User: A tyrosine juts from a helix at this site on a DUF1844 domain-containing protein. How does the starting minibinder meet it?

Target: MVTESIIEDEHFKLLTFLIVSARGCVDEPPLYGPLRLIDAAEKLIELMDKMGKADERLKEIMKTIHERKFSVVRDEKEFINLLDELVLKVSKIIKEAQSTK

Starting binder: MTLEEVLRRLRNGDRSYETFKLLLAFSIRDLAEAEADDDADEETIDQLNEYIVNARAFIYVMEKNGGKLTPVQSEIASVRLFQ

This is the structural model for those sequences.
Amino acid sequence: MVTESIIEDEHFKLLTFLIVSARGCVDEPPLYGPLRLIDAAEKLIELMDKMGKADERLKEIMKTIHERKFSVVRDEKEFINLLDELVLKVSKIIKEAQSTK
Amino acid sequence: MTLEEVLRRLRNGDRSYETFKLLLAFSIRDLAEAEADDDADEETIDQLNEYIVNARAFIYVMEKNGGKLTPVQSEIASVRLFQ
């Protein structure tokens, strides 16, 4: 039996965020979908970090999201540039892993 | 009126269009003040940005729904603001 409140559990909080965001995005402005996705990515990396599973590359992605995600309400072009940069960062990690060095 | 009073109304169940407009206006005002302060607390700035993002979303939603949130949309607001 889980004696701690489930609403305090960090995995439950991320689960709730994902479900609420999936439904909310149906009615929200178009860029809020991407915003919710990178918000979830930031939360996931934070959880991975607490479990000792986030290297410096993931921490850099988390920092980049944290610092720039609010551009969504200030400058749509800057926000789209952020998304492009995040894709390149993730792609680089995948390519490095595939090199098996 | 203050941002704290607006938040109190929302915590007590207020989901009116006018209250979300107040949330946006006071969050923008308080963010401008915080950003002008060299000793600004980063967590306060983050929270104010979250309020702005969320207020804009709910205003957009309500403007497309006759000024109202459905019961599900109201639950989304509660989770976003207070969990």

Model: Binder helix 3 lies against that residue, Tyr32, and the target's Phe70 and Val73, while binder helix 4 covers target Val20 and Arg36. All structures and binding outcomes here are computed, not measured.

User: What does p.Val79Phe do in binder helix 4?

Model: The design is predicted to bind better and becomes the incumbent, the best so far and the basis for the next step. Valine touches only target Val20; phenylalanine also reaches Thr16 and Phe17, probably burying more nonpolar surface.

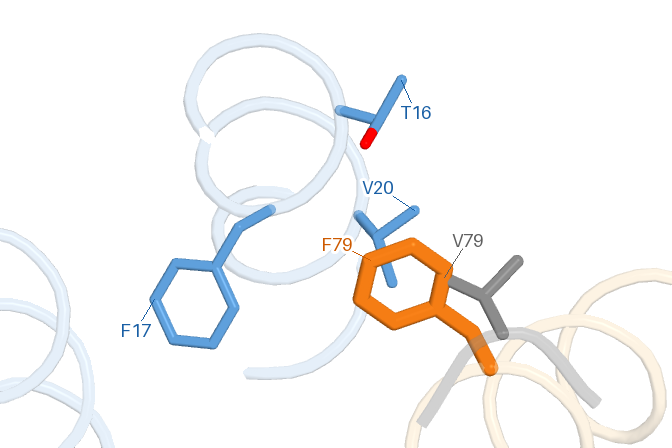
The p.Val79Phe substitution, old side chain gray and new orange, with target Thr16, Phe17 and Val20 in blue. Each close-up shows one of several predicted models, with close polar atoms joined by dashes; the text goes by what most predictions agree on, which may be fewer bonds.

User: And p.Val53Glu, p.Phe79Leu and p.Arg80Ser together?

Model: The predicted effect is strongly negative, so the incumbent stays. The binder shifts, and its Glu53 loses target Tyr32, placing a charge among nonpolar residues. Leucine keeps only target Val20, and serine loses arginine's bonds to target Ser21 and Glu28. Any of these could contribute.

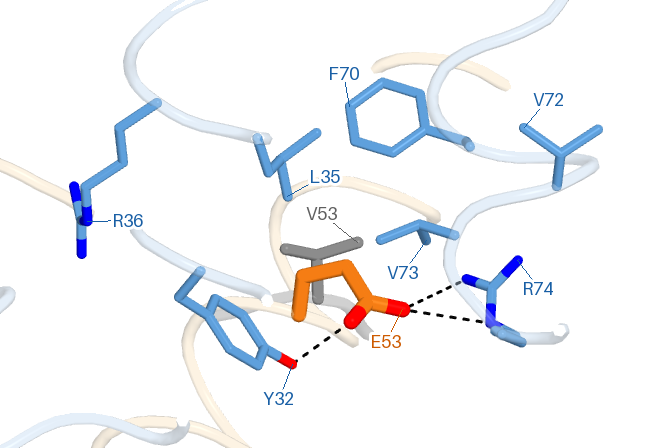
The p.Val53Glu substitution amid target Tyr32, Leu35, Phe70 and Val73.

User: What about p.Val53Leu alone, in helix 3?

Model: The predicted effect is neutral, and valine stays. Leucine keeps the backbone hydrogen bond to target Tyr32 and trades target Val73 for Leu35, apparently an even exchange.

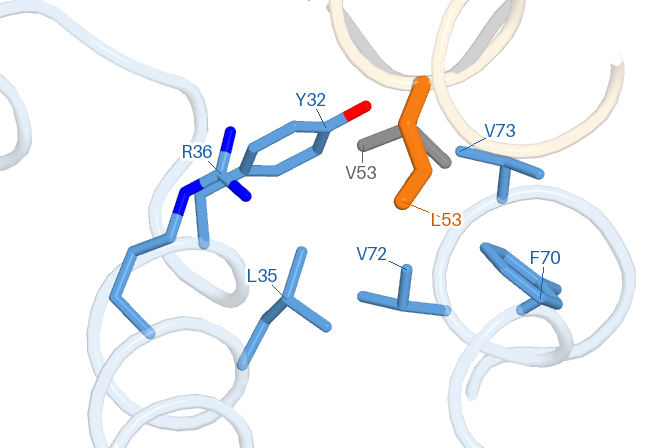
The p.Val53Leu substitution near target Tyr32, Leu35 and Val73.

User: How about p.Arg56Lys, p.Ala57Gln and p.Phe79Ile?

Model: This is expected to be a much weaker binder than the incumbent. Lysine still touches target Val73, and glutamine adds hydrogen bonds to target Glu28 and Arg36, but isoleucine misses target Thr16 and Phe17. The lost ring may outweigh the new bonds, though this step cannot separate them.

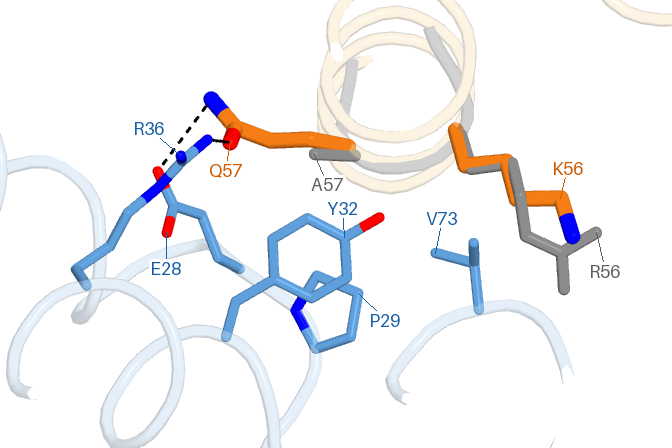
The p.Ala57Gln and p.Arg56Lys substitutions with target Glu28, Tyr32, Arg36 and Val73.

User: What does p.Val53Asn do?

Model: It is predicted to bind worse. Asparagine adds a hydrogen bond to target Tyr32 but leaves Phe70, and bonds to target Arg36 and Ser21 disappear elsewhere. This patch seems to prefer a nonpolar partner.

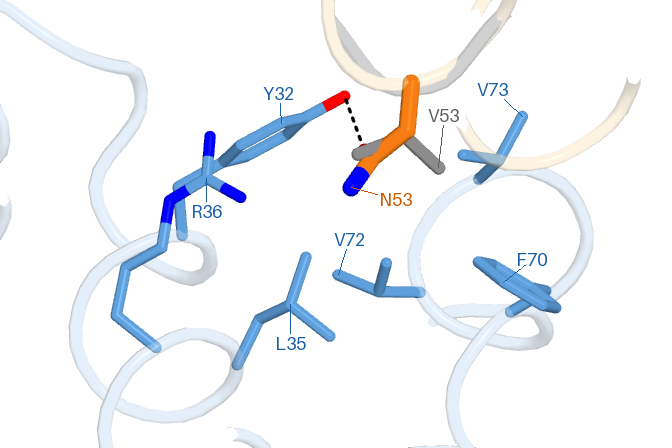
The p.Val53Asn substitution beside target Tyr32, Phe70 and Val73.

User: And p.Arg80His, in helix 4?

Model: The predicted effect is positive, making this the incumbent. Arginine bonds to target Ser21 and Glu28 but sits near the similarly charged target Arg36. Histidine gives up those bonds and rests against target Phe17 and Arg36, plausibly easing repulsion while adding ring packing.

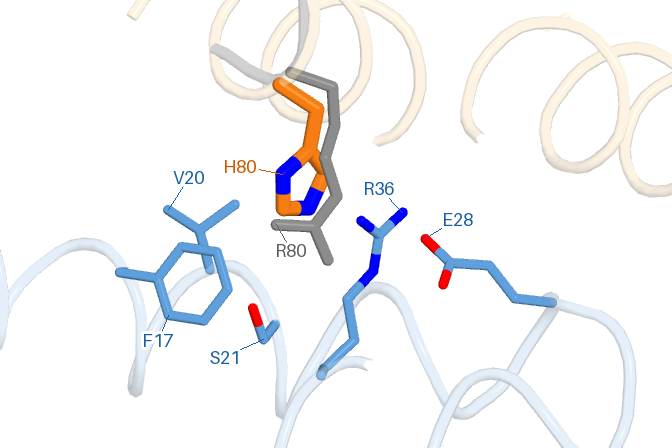
The p.Arg80His substitution with target Phe17, Ser21, Glu28 and Arg36.

User: What follows from p.Ala57Val, in helix 3?

Model: It is expected to be a weaker binder. Both side chains touch target Glu28 and Tyr32, but binder Val53 loses its backbone hydrogen bond to that tyrosine. The extra bulk may nudge the helix.

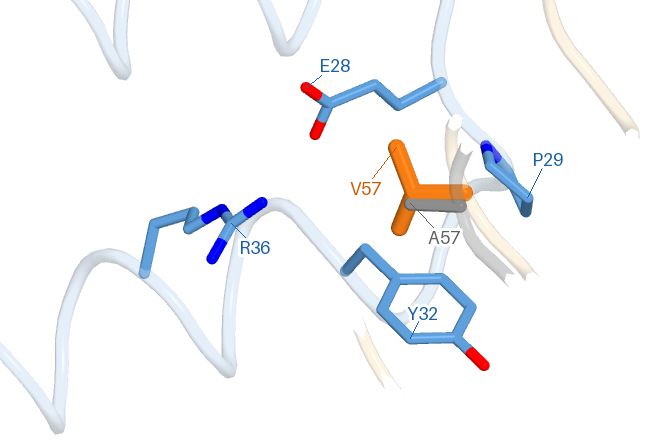
The p.Ala57Val substitution beside target Glu28 and Tyr32.

User: What about p.Asn54Gln, p.Phe58His and p.Val61Asn, along that helix?

Model: The predicted effect is negative. Glutamine loses the hydrogen bond to target Arg36, histidine loses a marginal contact, and the new asparagine keeps target Asp27 but not Glu28. Binder Glu50 also switches its salt bridge from target Lys69 to Arg36, so no single cause stands out.

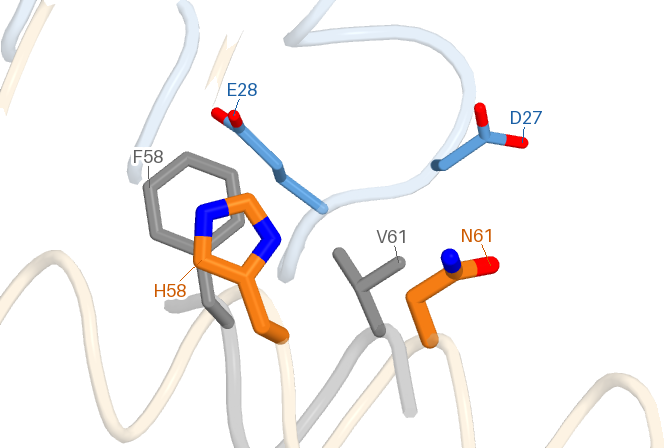
The p.Val61Asn and p.Phe58His substitutions with target Asp27 and Glu28.

User: And p.Leu31Ala, p.Asn49Leu and p.Tyr60Gln?

Model: This design is predicted to bind worse. Alanine removes a glancing contact with target Arg74, and binder position 49 still meets target Phe70. Glutamine keeps target Pro29 but loses Glu28, so the tyrosine's broad face may be missed.

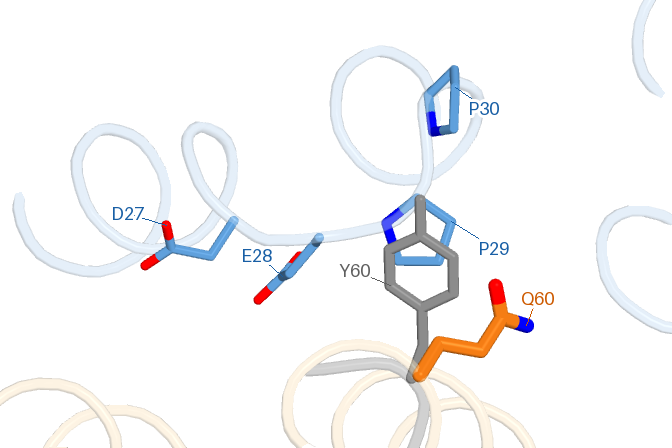
The p.Tyr60Gln substitution near target Glu28 and Pro29.

User: How does p.Val61Leu fare?

Model: Its predicted effect is negative. Valine touches target Asp27 and Glu28, leucine only Asp27, suggesting that the compact side chain fits better.

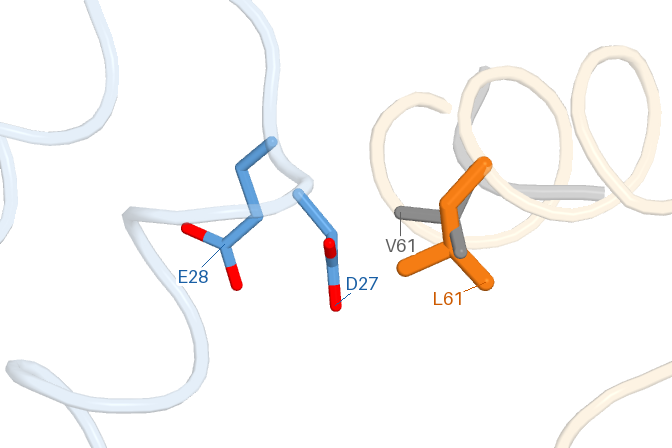
The p.Val61Leu substitution beside target Asp27 and Glu28.

User: What of p.Asp46Asn, p.Val53Met and p.Arg56Lys?

Model: Predicted binding is about the same, so none is kept. Asparagine swaps a hydrogen bond to target His66 for contact with Phe70, methionine adds target Leu35 and Val72, and lysine stays on target Val73. Gains and losses may cancel.

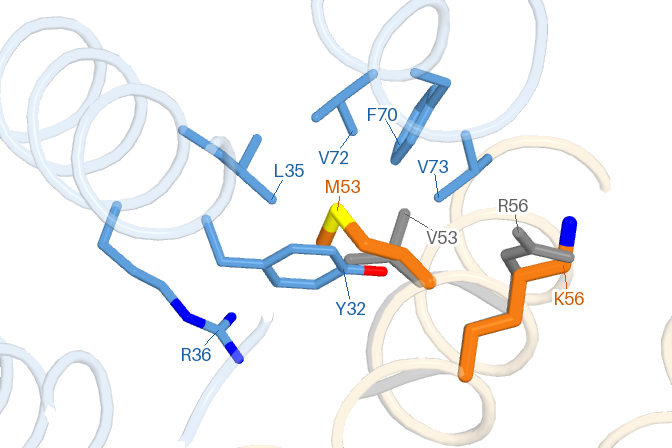
The p.Val53Met and p.Arg56Lys substitutions with target Tyr32, Leu35, Val72 and Val73.

User: And p.Asp14Glu, in a binder loop?

Model: The predicted effect is neutral, and the incumbent stands. Neither side chain makes lasting contact with the target.

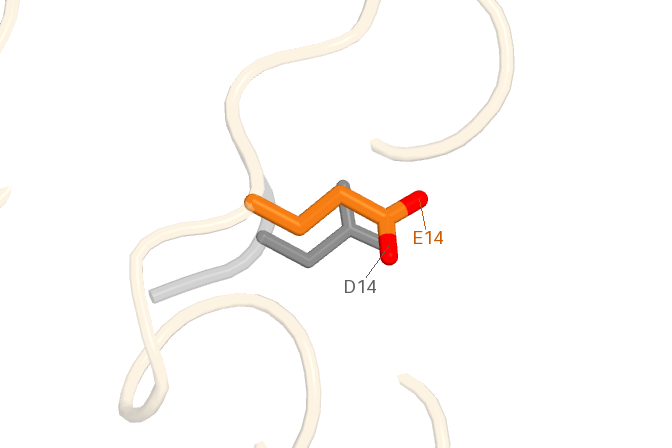
The p.Asp14Glu substitution, with no target residue close enough to draw.

User: What happens with p.Leu31Trp, p.Phe79Met and p.His80Gln?

Model: The result is expected to be a weaker binder. Tryptophan settles against target Arg74, but methionine and glutamine touch only target Val20. Uncovering target Phe17 is a plausible cost, though not isolated here.

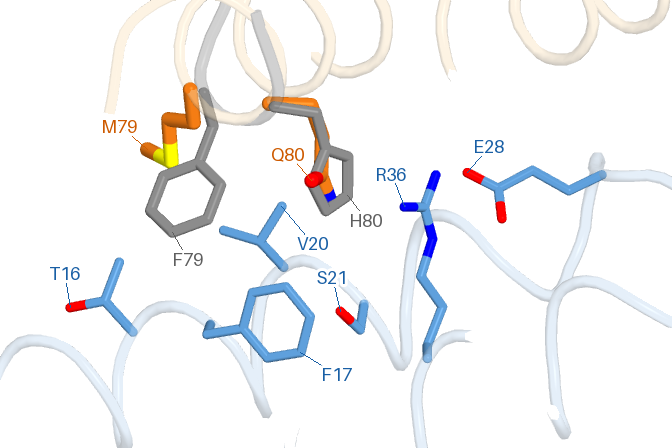
The p.His80Gln and p.Phe79Met substitutions with target Thr16, Phe17, Val20 and Arg36.

User: How about p.Asp46His, p.Val72Trp and p.Ile76Glu?

Model: This design is predicted to bind far worse. Histidine keeps the bond to target His66, and both new rings add packing. Glutamate, however, loses isoleucine's contacts with target Arg23 and Gly24 and approaches target Glu28, where repulsion may contribute.

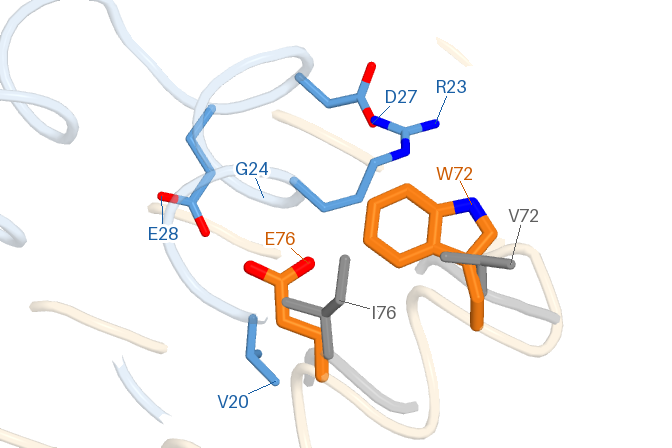
The p.Ile76Glu and p.Val72Trp substitutions near target Val20, Arg23, Gly24 and Glu28.

User: And p.Asn49Phe, in helix 3?

Model: It is predicted to bind about equally well, so asparagine stays. The ring reaches beyond target Phe70 to Val73 and Arg74, but binder Val53 and Arg56 lose that valine, and binder Glu50 loses its salt bridge. Contact seems merely redistributed.

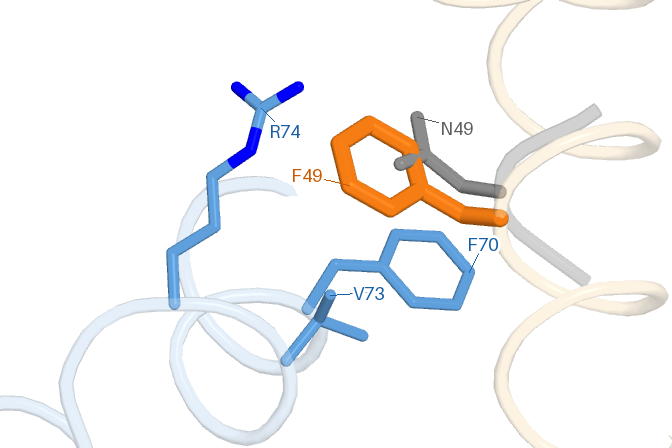
The p.Asn49Phe substitution with target Phe70, Val73 and Arg74.

User: What about p.Asn54Glu, p.Arg56Lys and p.Met62Ala?

Model: This is expected to be a stronger binder and becomes the incumbent. Glutamate turns a hydrogen bond with target Arg36 into a salt bridge, lysine adds a hydrogen bond to the backbone of target Val73, and binder position 62 stays off the interface. Charge pairing is a reasonable explanation, but no substitution here is tested alone.

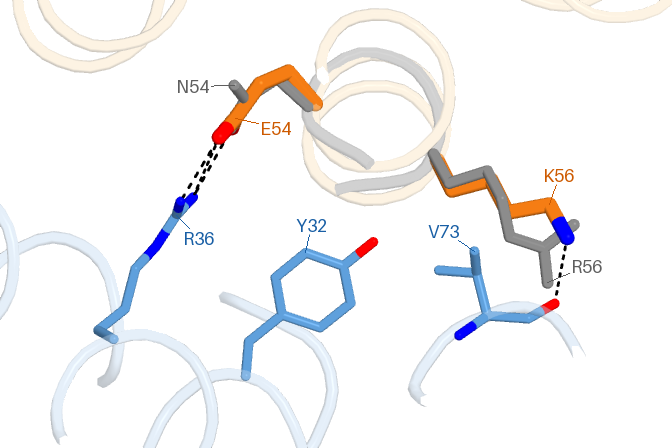
The p.Arg56Lys and p.Asn54Glu substitutions with target Tyr32, Arg36 and Val73.

User: Which design is best overall?

Model: This incumbent, carrying p.Asn54Glu, p.Arg56Lys, p.Met62Ala, p.Val79Phe and p.Arg80His. It is predicted to bind far better than the start, with a confidently modelled interface.

Final binder: MTLEEVLRRLRNGDRSYETFKLLLAFSIRDLAEAEADDDADEETIDQLNEYIVEAKAFIYVAEKNGGKLTPVQSEIASFHLFQ

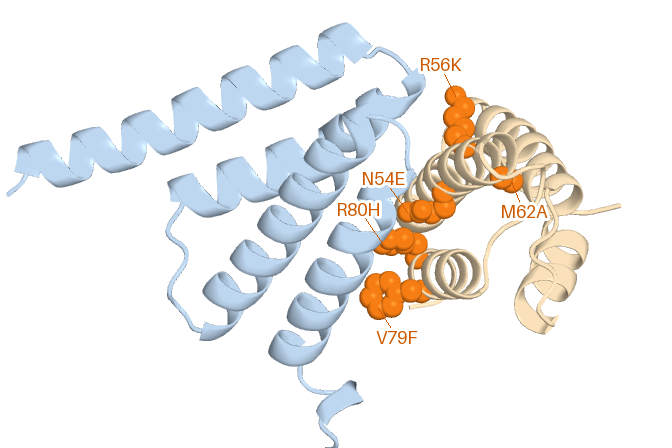
The final complex, target pale blue and binder pale orange, with side chains that differ from the start as orange spheres.

User: What does this target want from a binder?

Model: On binder helix 4, the predictions favor rings at Phe79 and His80, both against target Phe17 and each supported by a single substitution. Nonpolar Ile76 also appears worth keeping.

On binder helix 3, they favor a nonpolar residue at 53 against target Tyr32 and Phe70, small Ala57 and compact Val61. Combined steps suggest, less firmly, an aromatic residue at 60, an acid at 54 facing target Arg36, and lysine at 56.

They disfavor polar residues at binder position 53, extra bulk at 57 or 61, losing the ring at 79, and probably like charges near target Arg36 or Glu28. Added contacts alone do not ensure better predicted binding, especially when they displace existing ones.